# Changing a nanobody against the molybdopterin synthase sulfur carrier

The target was the sulfur carrier subunit of molybdopterin synthase from Pseudomonadota, a small protein that delivers sulfur during molybdenum cofactor synthesis.

Target sequence: MIKLLFFARLREALQTGSETLDFSPELDSVAAIIELLQARGGIWGELFADDQTVLVAVNQEMCDLETSVKEGDEVAFFPPVTGG

Starting nanobody: QVQLQESGGGLVQAGGSLRLSCAASGSDISDYLVGWYRQAPGKQREFVAISVDGIEVYAGSVKGRFTISRDNAKNTVYLQMNSLEPEDTAVYYCNVQLGSLEYWGQGTQVTVSA

Folding the sequences together gives this model.
């Protein structure tokens, strides 16, 4: 199982703070998980679109799209910040 | 409206420590997503740390050395920076978010000398 967490305005827009996925070899990276979420369409497609730069952490360490994901991992998503 | 004032920056020798403060006024920020970011000269602003809902996340380059914390009674966010390195030299900004609301501080300079 992989646990997904959604925080702040992501949680509000998605109307959920967490979700569990079954681990599979096709879901072994942050990029793969984001592609799955994008494919749902609707608000998921909007929030996780390629031009949105959500912040992602695996097991509480900030990471990039190429980061590997394994059985039991916790993947947290945070909204992007503005340029200031 | 929330206003943020960073303080605690300064000049420190490598290996030293500083504690940055980000005092918020205008509204209680207890439920906000809070974070620290930094920008070194000639570089893009980069993520340092986030705290929300009991979760803390750090950039790999600072994990184990920096600690984000809050004192909700003082409406203040902190960044404890230990084992400082010259590469930590930057202007440090705090950021707070709730829903679509987002506020930045003006920044505080941290300079780490060899």
């Amino acid at each position: 199982m992989i646990k997904l967490l959604f925080f702040a305005r992501l949680r509000e827009a998605l109307q959920t703070g967490s979700e569990t996925l079954d681990f599979s070899p096709e879901l072994d990276s942050v990029a793969a998980i984001i592609e799955l979420l994008q494919a749902r369409g609707g608000i998921w497609g909007e929030l996780f679109a390629d031009d949105q730069t959500v912040l992602v952490a695996v097991n509480q360490e900030m990471c990039d799209l190429e980061t590997s994901v394994k059985e039991g991992d916790e993947v947290a998503f945070f909204p992007p910040v503005t340029g200031g | 409206q929330v206003q943020l004032q960073e303080s605690g920056g300064g000049l420190v020798q490598a290996g030293g420590s500083l504690r940055l403060s980000c005092a918020a006024s205008g509204s209680d920020i207890s439920d906000y997503l809070v974070g620290w970011y930094r920008q070194a000269p000639g570089k893009q602003r980069e993520f340092v740390a986030i705290s929300v809902d009991g979760i803390e996340v750090y950039a790999g380059s600072v994990k184990g050395r920096f600690t984000i914390s809050r004192d909700n009674a003082k409406n203040t966010v902190y960044l404890q920076m230990n084992s400082l390195e010259p590469e930590d030299t930057a202007v440090y900004y705090c950021n707070v978010q709730l829903g679509s609301l987002e506020y930045w501080g003006q920044g505080t300079q941290v300079t780490v000398s060899a």

The site on the target comprised a strand surface (Leu5, Phe7, Ala57, Glu74, Ala76, Phe78), helical Arg11, loop residues Ala8 and Asn59 to Met62, and the tail from Val81 to Gly84. Numbering is sequential along each chain and follows no antibody scheme.

All structures and effects on binding were computed by a predictive model, and none was measured. Each variant was made from the incumbent, the best design up to that point.

## 1. Positions 33, 55 and 59

The nanobody received isoleucine in place of Leu33 in CDR1, plus glycine in place of Ile55 and proline in place of Ala59 in CDR2. Leu33 had rested on target Ala8 and Pro79, and Ile55 on target Phe7, while Ala59 had grazed target Met62.

Predicted affinity fell steeply, and no reliable binding pose emerged. Glycine may have uncovered Phe7, or proline may have strained the backbone.

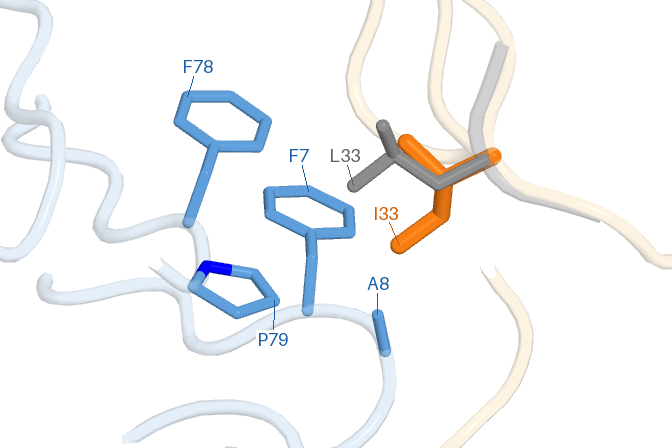
Isoleucine (orange) in place of Leu33 (gray), overlaid on the earlier pose, with target Phe7, Ala8, Phe78 and Pro79 in blue. Dashes in these pictures mark polar contacts in a single prediction; only those that persist from model to model count as bonds in the text.

## 2. Positions 57 and 58

CDR2 took leucine in place of Val57 and isoleucine in place of Tyr58. Val57 had nestled among target Ala57, Gln60, Glu61, Met62 and Phe78, and Tyr58 had shared a backbone hydrogen bond with target Met62.

The variant underperformed in silico. Leu57 lost Glu61, and Ile58 only brushed Met62. The longer leucine perhaps pushed the paired backbones apart.

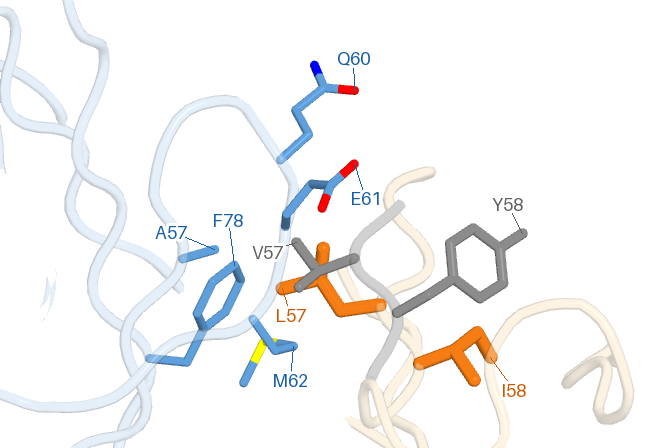
Leucine in place of Val57 and isoleucine in place of Tyr58, beside target Gln60, Glu61 and Met62.

## 3. Positions 33 and 52

This variant had asparagine in place of Leu33, which had touched target Ala8 and Pro79, and isoleucine in place of CDR2 Val52, which had lain against target Phe7 and Phe78.

It was expected to be a weaker binder. Ile52 kept both rings, and binder Glu56 and Tyr58 gained backbone hydrogen bonds to target Gln60, but Asn33 scarcely reached Ala8. Losing the leucine's nonpolar contact may have outweighed those gains.

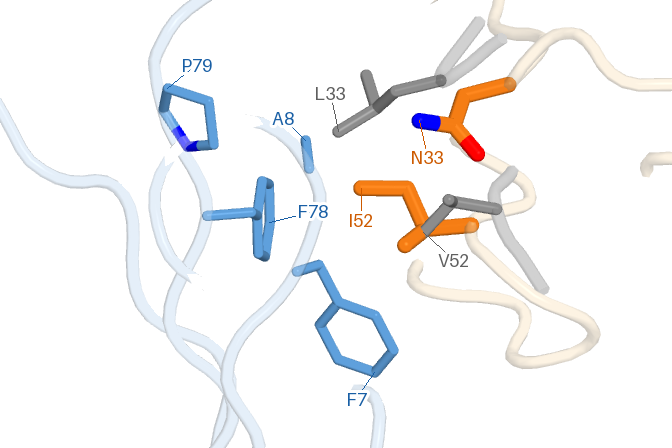
Isoleucine in place of Val52 and asparagine in place of Leu33, with target Phe7, Ala8, Phe78 and Pro79.

## 4. Positions 52 and 99

Leucine went in place of Val52, beside target Phe7 and Phe78, and proline in place of Gly99, a CDR3 residue that had skimmed target Arg9 and Glu12.

The pair was predicted to destabilize the complex greatly, leaving its geometry uncertain. Proline may have restricted CDR3, or leucine's branching may have fitted the rings poorly.

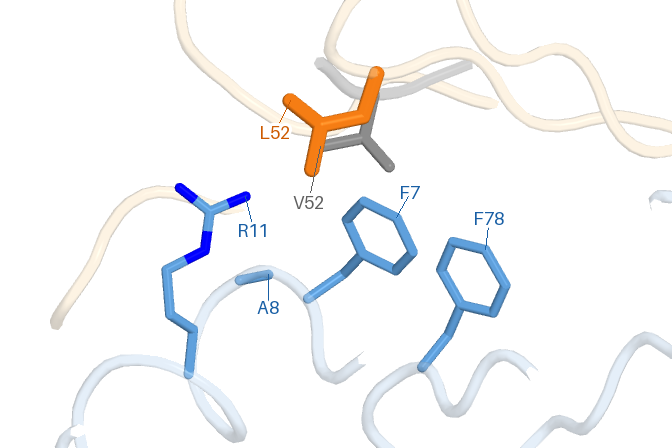
Leucine in place of Val52, near target Phe7 and Phe78.

## 5. Positions 57, 95 and 99

The changes were methionine in place of Val57, methionine in place of Asn95 and tyrosine in place of Gly99. Val57 had occupied the patch around target Met62 and Phe78. In CDR3, Asn95 had lightly touched target Val81, and Gly99 target Arg9 and Glu12.

Predicted binding diminished sharply, with no dependable pose. Every replacement was larger, so crowding was a plausible cause.

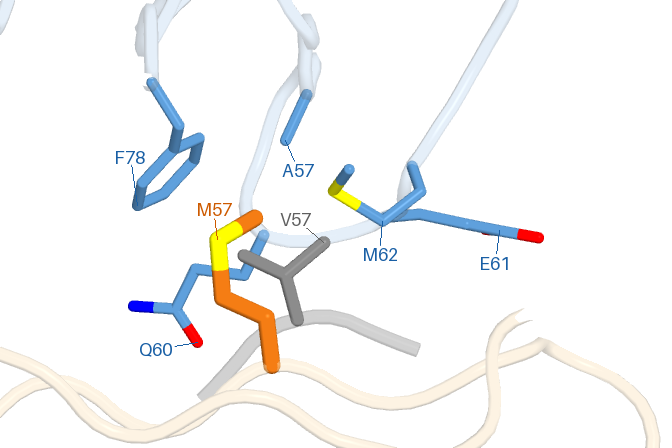
Methionine in place of Val57, among target Ala57, Met62 and Phe78.

## 6. Positions 53, 55 and 97

The starting design received glutamate in place of Asp53, tyrosine in place of Ile55 and glutamate in place of Gln97. Both CDR2 residues had touched target Phe7, and Asp53 had formed a salt bridge with target Arg11. Gln97, in CDR3, had grazed target Arg9 and Pro79 to Val81.

Predicted affinity rose, and this variant became the incumbent. Tyr55 spread across target Leu5, Phe7, Gln60, Glu74, Ala76 and Phe78, hydrogen bonding to Glu74. Glu53 kept the aspartate's contacts and bonded to the target Ala8 backbone, while Glu97 formed a salt bridge with Arg9. Binder Glu56 and Tyr58 gained backbone bonds to Gln60, although Leu33 lost target Pro79. A broad ring with a polar tip seemed suited to this nonpolar surface with an acidic edge, but no change was isolated.

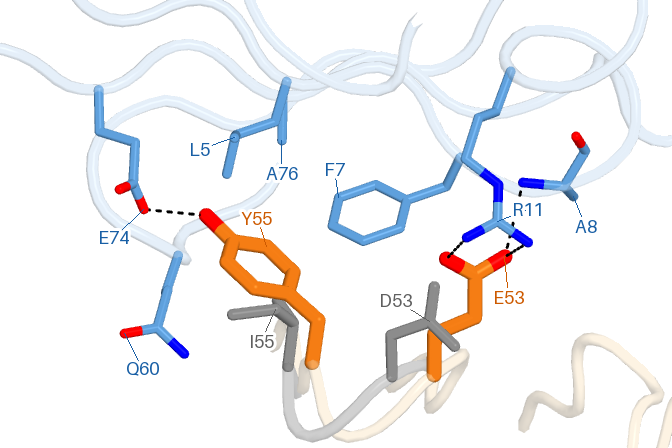
Tyrosine in place of Ile55 and glutamate in place of Asp53, with target Leu5, Phe7, Arg11 and Glu74.

## 7. Positions 50 and 57

Arginine in place of Ile50 accompanied tyrosine in place of Val57. Both CDR2 residues had leaned on target Phe78, with Val57 also meeting target Ala57 and Gln60 to Met62.

The variant underperformed heavily in silico and could not be placed reliably. A buried charge and a bulky ring were probably hard to accommodate there.

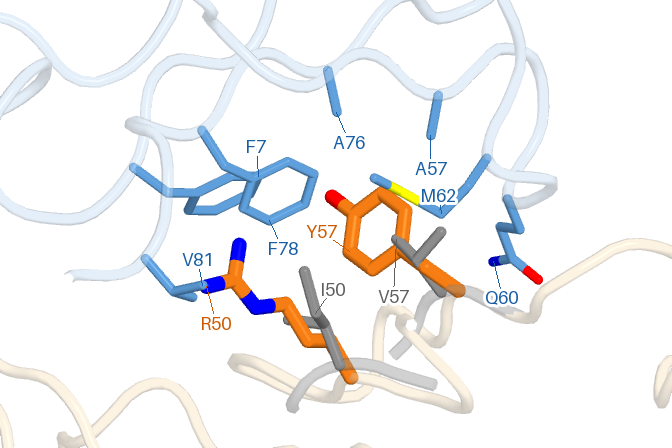
Tyrosine in place of Val57 and arginine in place of Ile50, near target Ala57, Met62 and Phe78.

## 8. Positions 50, 55 and 102

This variant carried valine in place of Ile50, histidine in place of Tyr55 and aspartate in place of Glu102. Ile50 had touched target Phe78, Tyr55 had covered the target's strands, and CDR3 Glu102 had hydrogen bonded to target Thr82.

A much weaker binder was expected. No trustworthy pose emerged, but the smaller side chains may have fallen short of their partners.

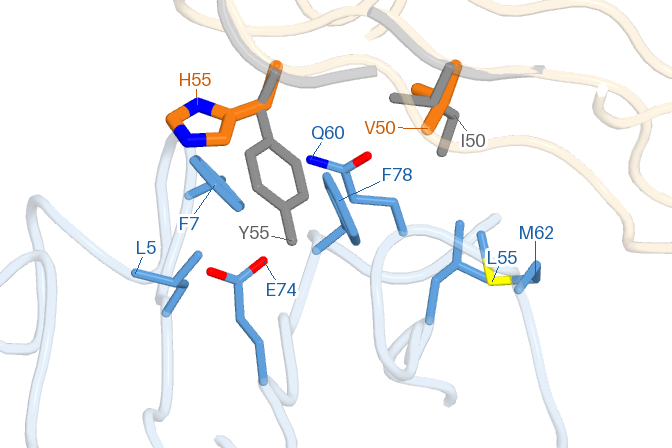
Histidine in place of Tyr55 and valine in place of Ile50, with target Phe7, Glu74 and Phe78.

## 9. Positions 50, 56 and 58

CDR2 received lysine in place of Ile50, leucine in place of Glu56 and proline in place of Tyr58. Ile50 had contacted target Phe78. Backbone hydrogen bonds had joined Glu56 to target Gln60, and Tyr58 to target Gln60 and Met62.

Predicted affinity plunged, and the pose was unresolved. Proline lacks an amide hydrogen and could have broken the backbone pairing, while lysine brought charge to a nonpolar contact.

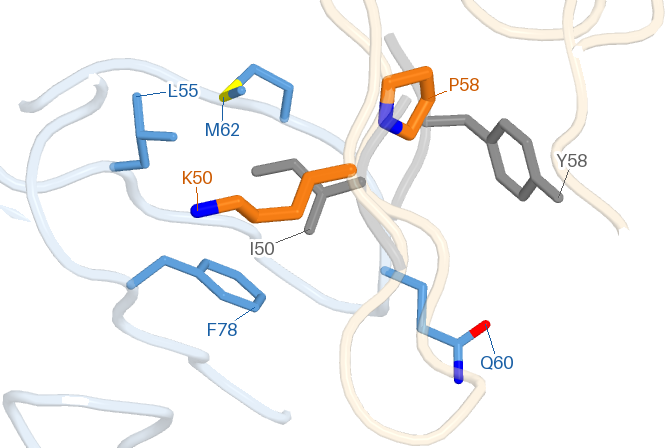
Proline in place of Tyr58 and lysine in place of Ile50, beside target Gln60, Met62 and Phe78.

## 10. Positions 52 and 56

Isoleucine in place of Val52 returned, now with asparagine in place of Glu56. Val52 had touched target Phe7 and Phe78, and the Glu56 backbone had bonded to target Gln60.

The changes were predicted to boost binding and were carried forward. Ile52 touched only Phe7, and Asn56 preserved the backbone bond. Binder Glu97 gained hydrogen bonds to target Thr82, and Leu33 traded target Phe78 for Val81. Binder Tyr37 lost Val81, and Tyr55 lost Phe78. These mixed shifts offered no clear explanation, though the result cast suspicion on Asn33 in variant 3.

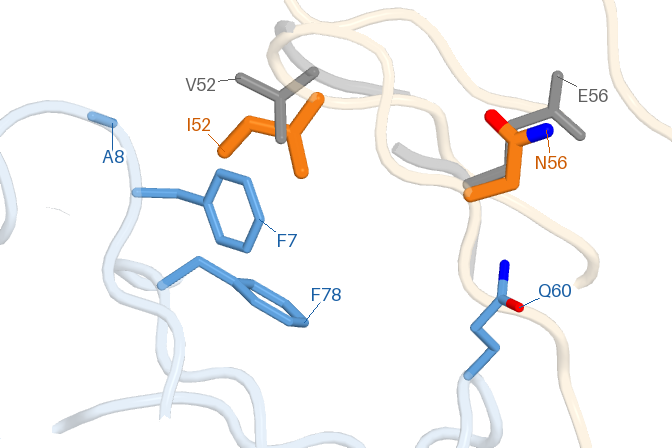
Isoleucine in place of Val52 and asparagine in place of Glu56, with target Phe7, Gln60 and Phe78.

## 11. Positions 50, 52 and 57

The new incumbent received valine in place of Ile50, asparagine in place of Ile52 and leucine in place of Val57. On the target, Ile50 had met Phe78, Ile52 had met Phe7, and Val57 had met Ala57, Met62 and Phe78.

Severe destabilization of the complex was predicted, without a credible pose. Reshaping this hydrophobic cluster while adding a polar amide probably spoiled its fit.

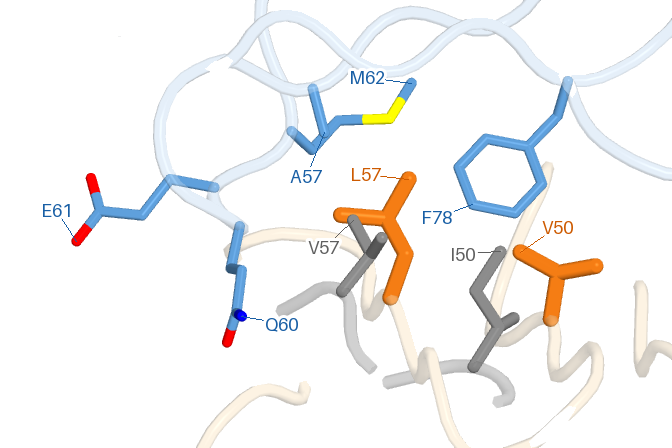
Leucine in place of Val57 and valine in place of Ile50, near target Ala57, Met62 and Phe78.

## 12. Positions 55 and 57

Phenylalanine in place of Tyr55 removed the hydroxyl from the partner of target Glu74. Alanine in place of Val57 shortened a side chain that had reached target Ala57, Met62 and Phe78.

Predicted affinity fell far below the incumbent's. Phe55 stayed on the strands but lost Glu74, and binder Ala57 touched only target Gln60 and Met62. Binder Glu53 and Glu97 also lost their bonds to the target backbone. Both the missing hydroxyl and looser packing may have contributed.

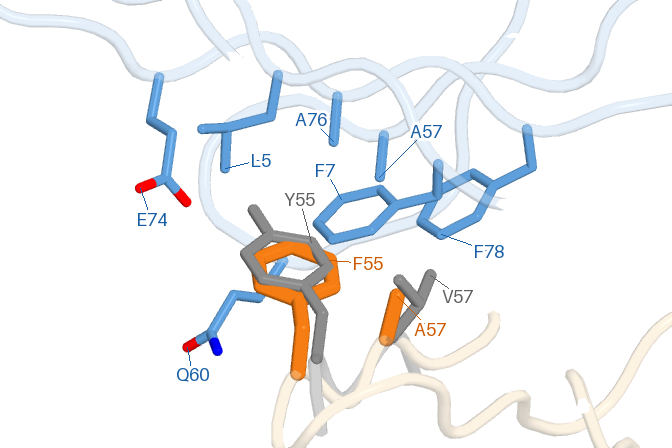
Phenylalanine in place of Tyr55 and alanine in place of Val57, with target Phe7, Ala57, Glu74 and Phe78.

## 13. Positions 56 and 57

Arginine went in place of Asn56, whose backbone had bonded to target Gln60, and asparagine in place of Val57, next to target Ala57, Met62 and Phe78.

This was predicted to diminish binding greatly, and no pose was convincing. Asparagine at 57 would likely have had to shed water with few polar partners in return.

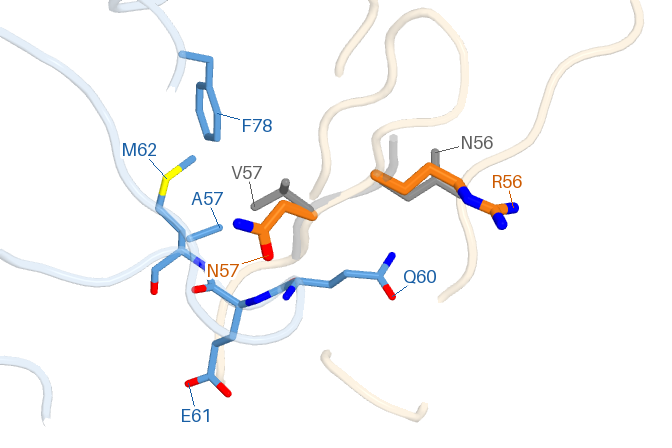
Asparagine in place of Val57 and arginine in place of Asn56, overlaid on the earlier pose beside target Gln60, Met62 and Phe78.

## 14. Positions 34 and 102

The variant combined histidine in place of Val34, a CDR1 residue without persistent target contact, and asparagine in place of Glu102, which had hydrogen bonded to target Thr82.

It outperformed the incumbent in silico and replaced it. Asn102 kept the Thr82 bond and His34 made no lasting contact, so the contacts did not explain the gain. Removing a negative charge near the target's C-terminus was one possibility.

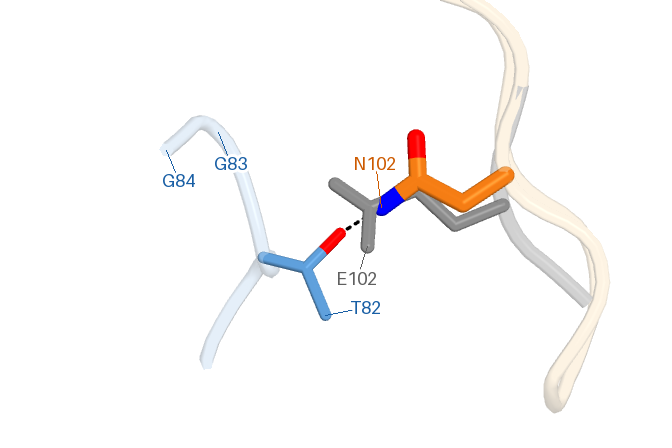
Asparagine in place of Glu102, beside target Thr82, Gly83 and Gly84.

## 15. Positions 55 and 58

Asparagine was put in place of both Tyr55 and Tyr58. The former had covered target Leu5, Phe7, Gln60, Glu74 and Ala76, and the latter had paired with the backbone of target Gln60 and Met62.

The variant was expected to be a far weaker binder, and its placement was uncertain. Losing the aromatic cover over the strands was a likely contributor.

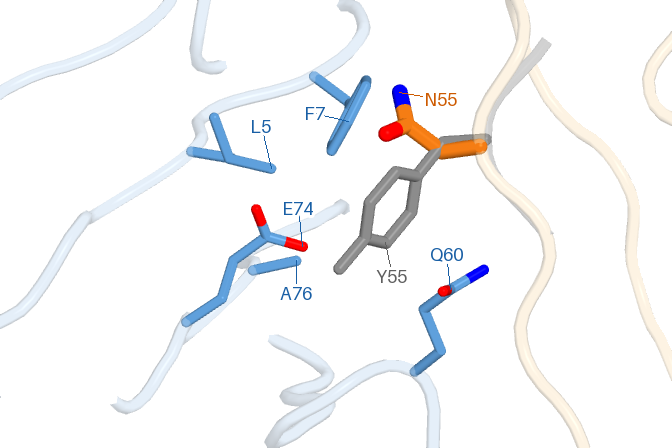
Asparagine in place of Tyr55, overlaid on the earlier pose with target Leu5, Phe7 and Glu74.

## 16. Positions 52, 55 and 57

CDR2 took leucine in place of Ile52, glycine in place of Tyr55 and threonine in place of Val57. In this incumbent, Ile52 had touched target Phe7 and Phe78, Tyr55 the surface around target Glu74, and Val57 target Ala57, Met62 and Phe78.

A large fall in predicted affinity followed, with no reliable pose. Glycine removed the ring and threonine added polarity, probably eroding the hydrophobic interface.

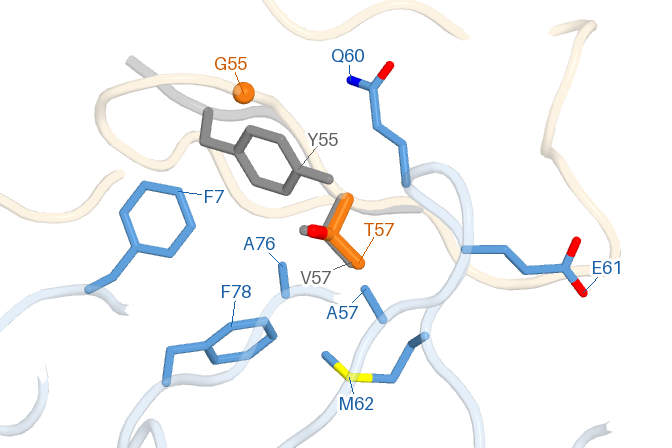
Threonine in place of Val57 and glycine in place of Tyr55, overlaid on the earlier pose with target Phe7, Met62 and Phe78.

## 17. Positions 52 and 97

The changes were arginine in place of Ile52, which had rested on target Phe7 and Phe78, and histidine in place of Glu97, which had hydrogen bonded to the side chain and backbone of target Thr82.

Together they were predicted to destabilize the complex severely. The pose was undetermined, but arginine may have been repelled by target Arg11, and histidine may have released the tail.

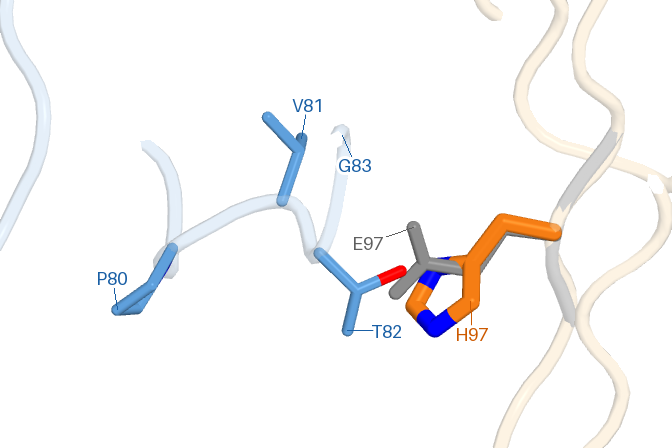
Histidine in place of Glu97, overlaid on the earlier pose beside target Pro80 to Gly83.

## 18. Positions 55 and 102

Glutamate in place of Tyr55 came with serine in place of Asn102. The tyrosine had covered the strands and bonded to target Glu74, and the asparagine had bonded to target Thr82.

The variant underperformed by a wide margin in silico. Glu55 packed only against target Phe7 and sat near the like charge of Glu74. Ser102 hardly reached Thr82, and binder Tyr37 lost target Gly83. Repulsion and lost contacts probably acted together.

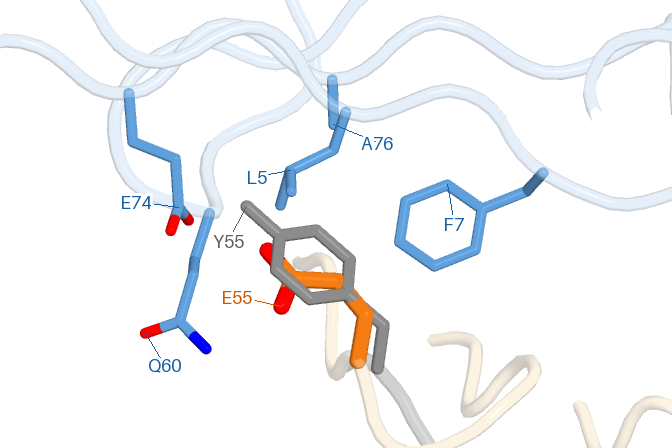
Glutamate in place of Tyr55, with target Leu5, Phe7 and Glu74.

## The resulting design and what the predictions favored

Variant 14 was the best design and was expected to be a far stronger binder than the start. It had accumulated His34, Ile52, Glu53, Tyr55, Asn56, Glu97 and Asn102, and its interface was modelled with confidence.

Final sequence: QVQLQESGGGLVQAGGSLRLSCAASGSDISDYLHGWYRQAPGKQREFVAISIEGYNVYAGSVKGRFTISRDNAKNTVYLQMNSLEPEDTAVYYCNVELGSLNYWGQGTQVTVSA

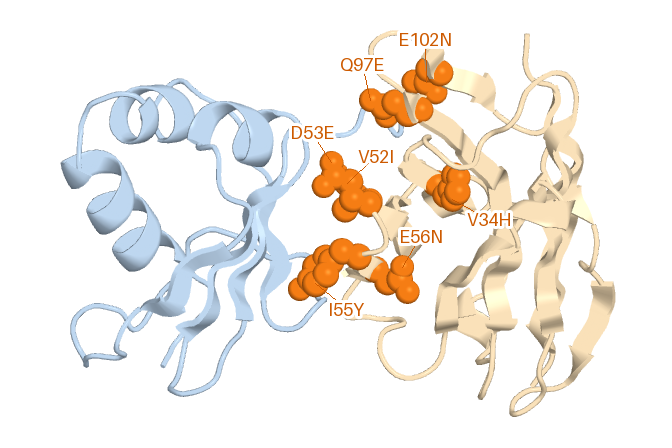
The whole final complex, with the target pale blue, the binder pale orange and side chains that differ from the start as orange spheres.

The predictions favored a binder that covered the target's strands with CDR2. They preferred branched nonpolar residues at binder positions 50, 52 and 57: isoleucines against target Phe7 and Phe78, and a compact valine against target Ala57, Met62 and Phe78. At 55 they favored tyrosine, offering a ring to the strands and a hydroxyl to target Glu74, and at 53 an acid facing target Arg11.

Around this core, binder positions 56 and 58 supplied backbone hydrogen bonds to the target loop at Gln60 and Met62, while polar Glu97 and Asn102 held target Thr82. Binder Phe47 and Lys63 flanked that loop, and Leu33, Tyr37 and Trp104 lined the tail.

The predictions disfavored positive charge at binder positions 50 and 52, proline at 58, and every replacement tried for Ile50, Tyr55, Val57 and Tyr58. Because changes always came in groups, these preferences were inferences from combinations. The most consistent was to keep the nonpolar CDR2 cluster closely fitted, without adding charge or opening gaps.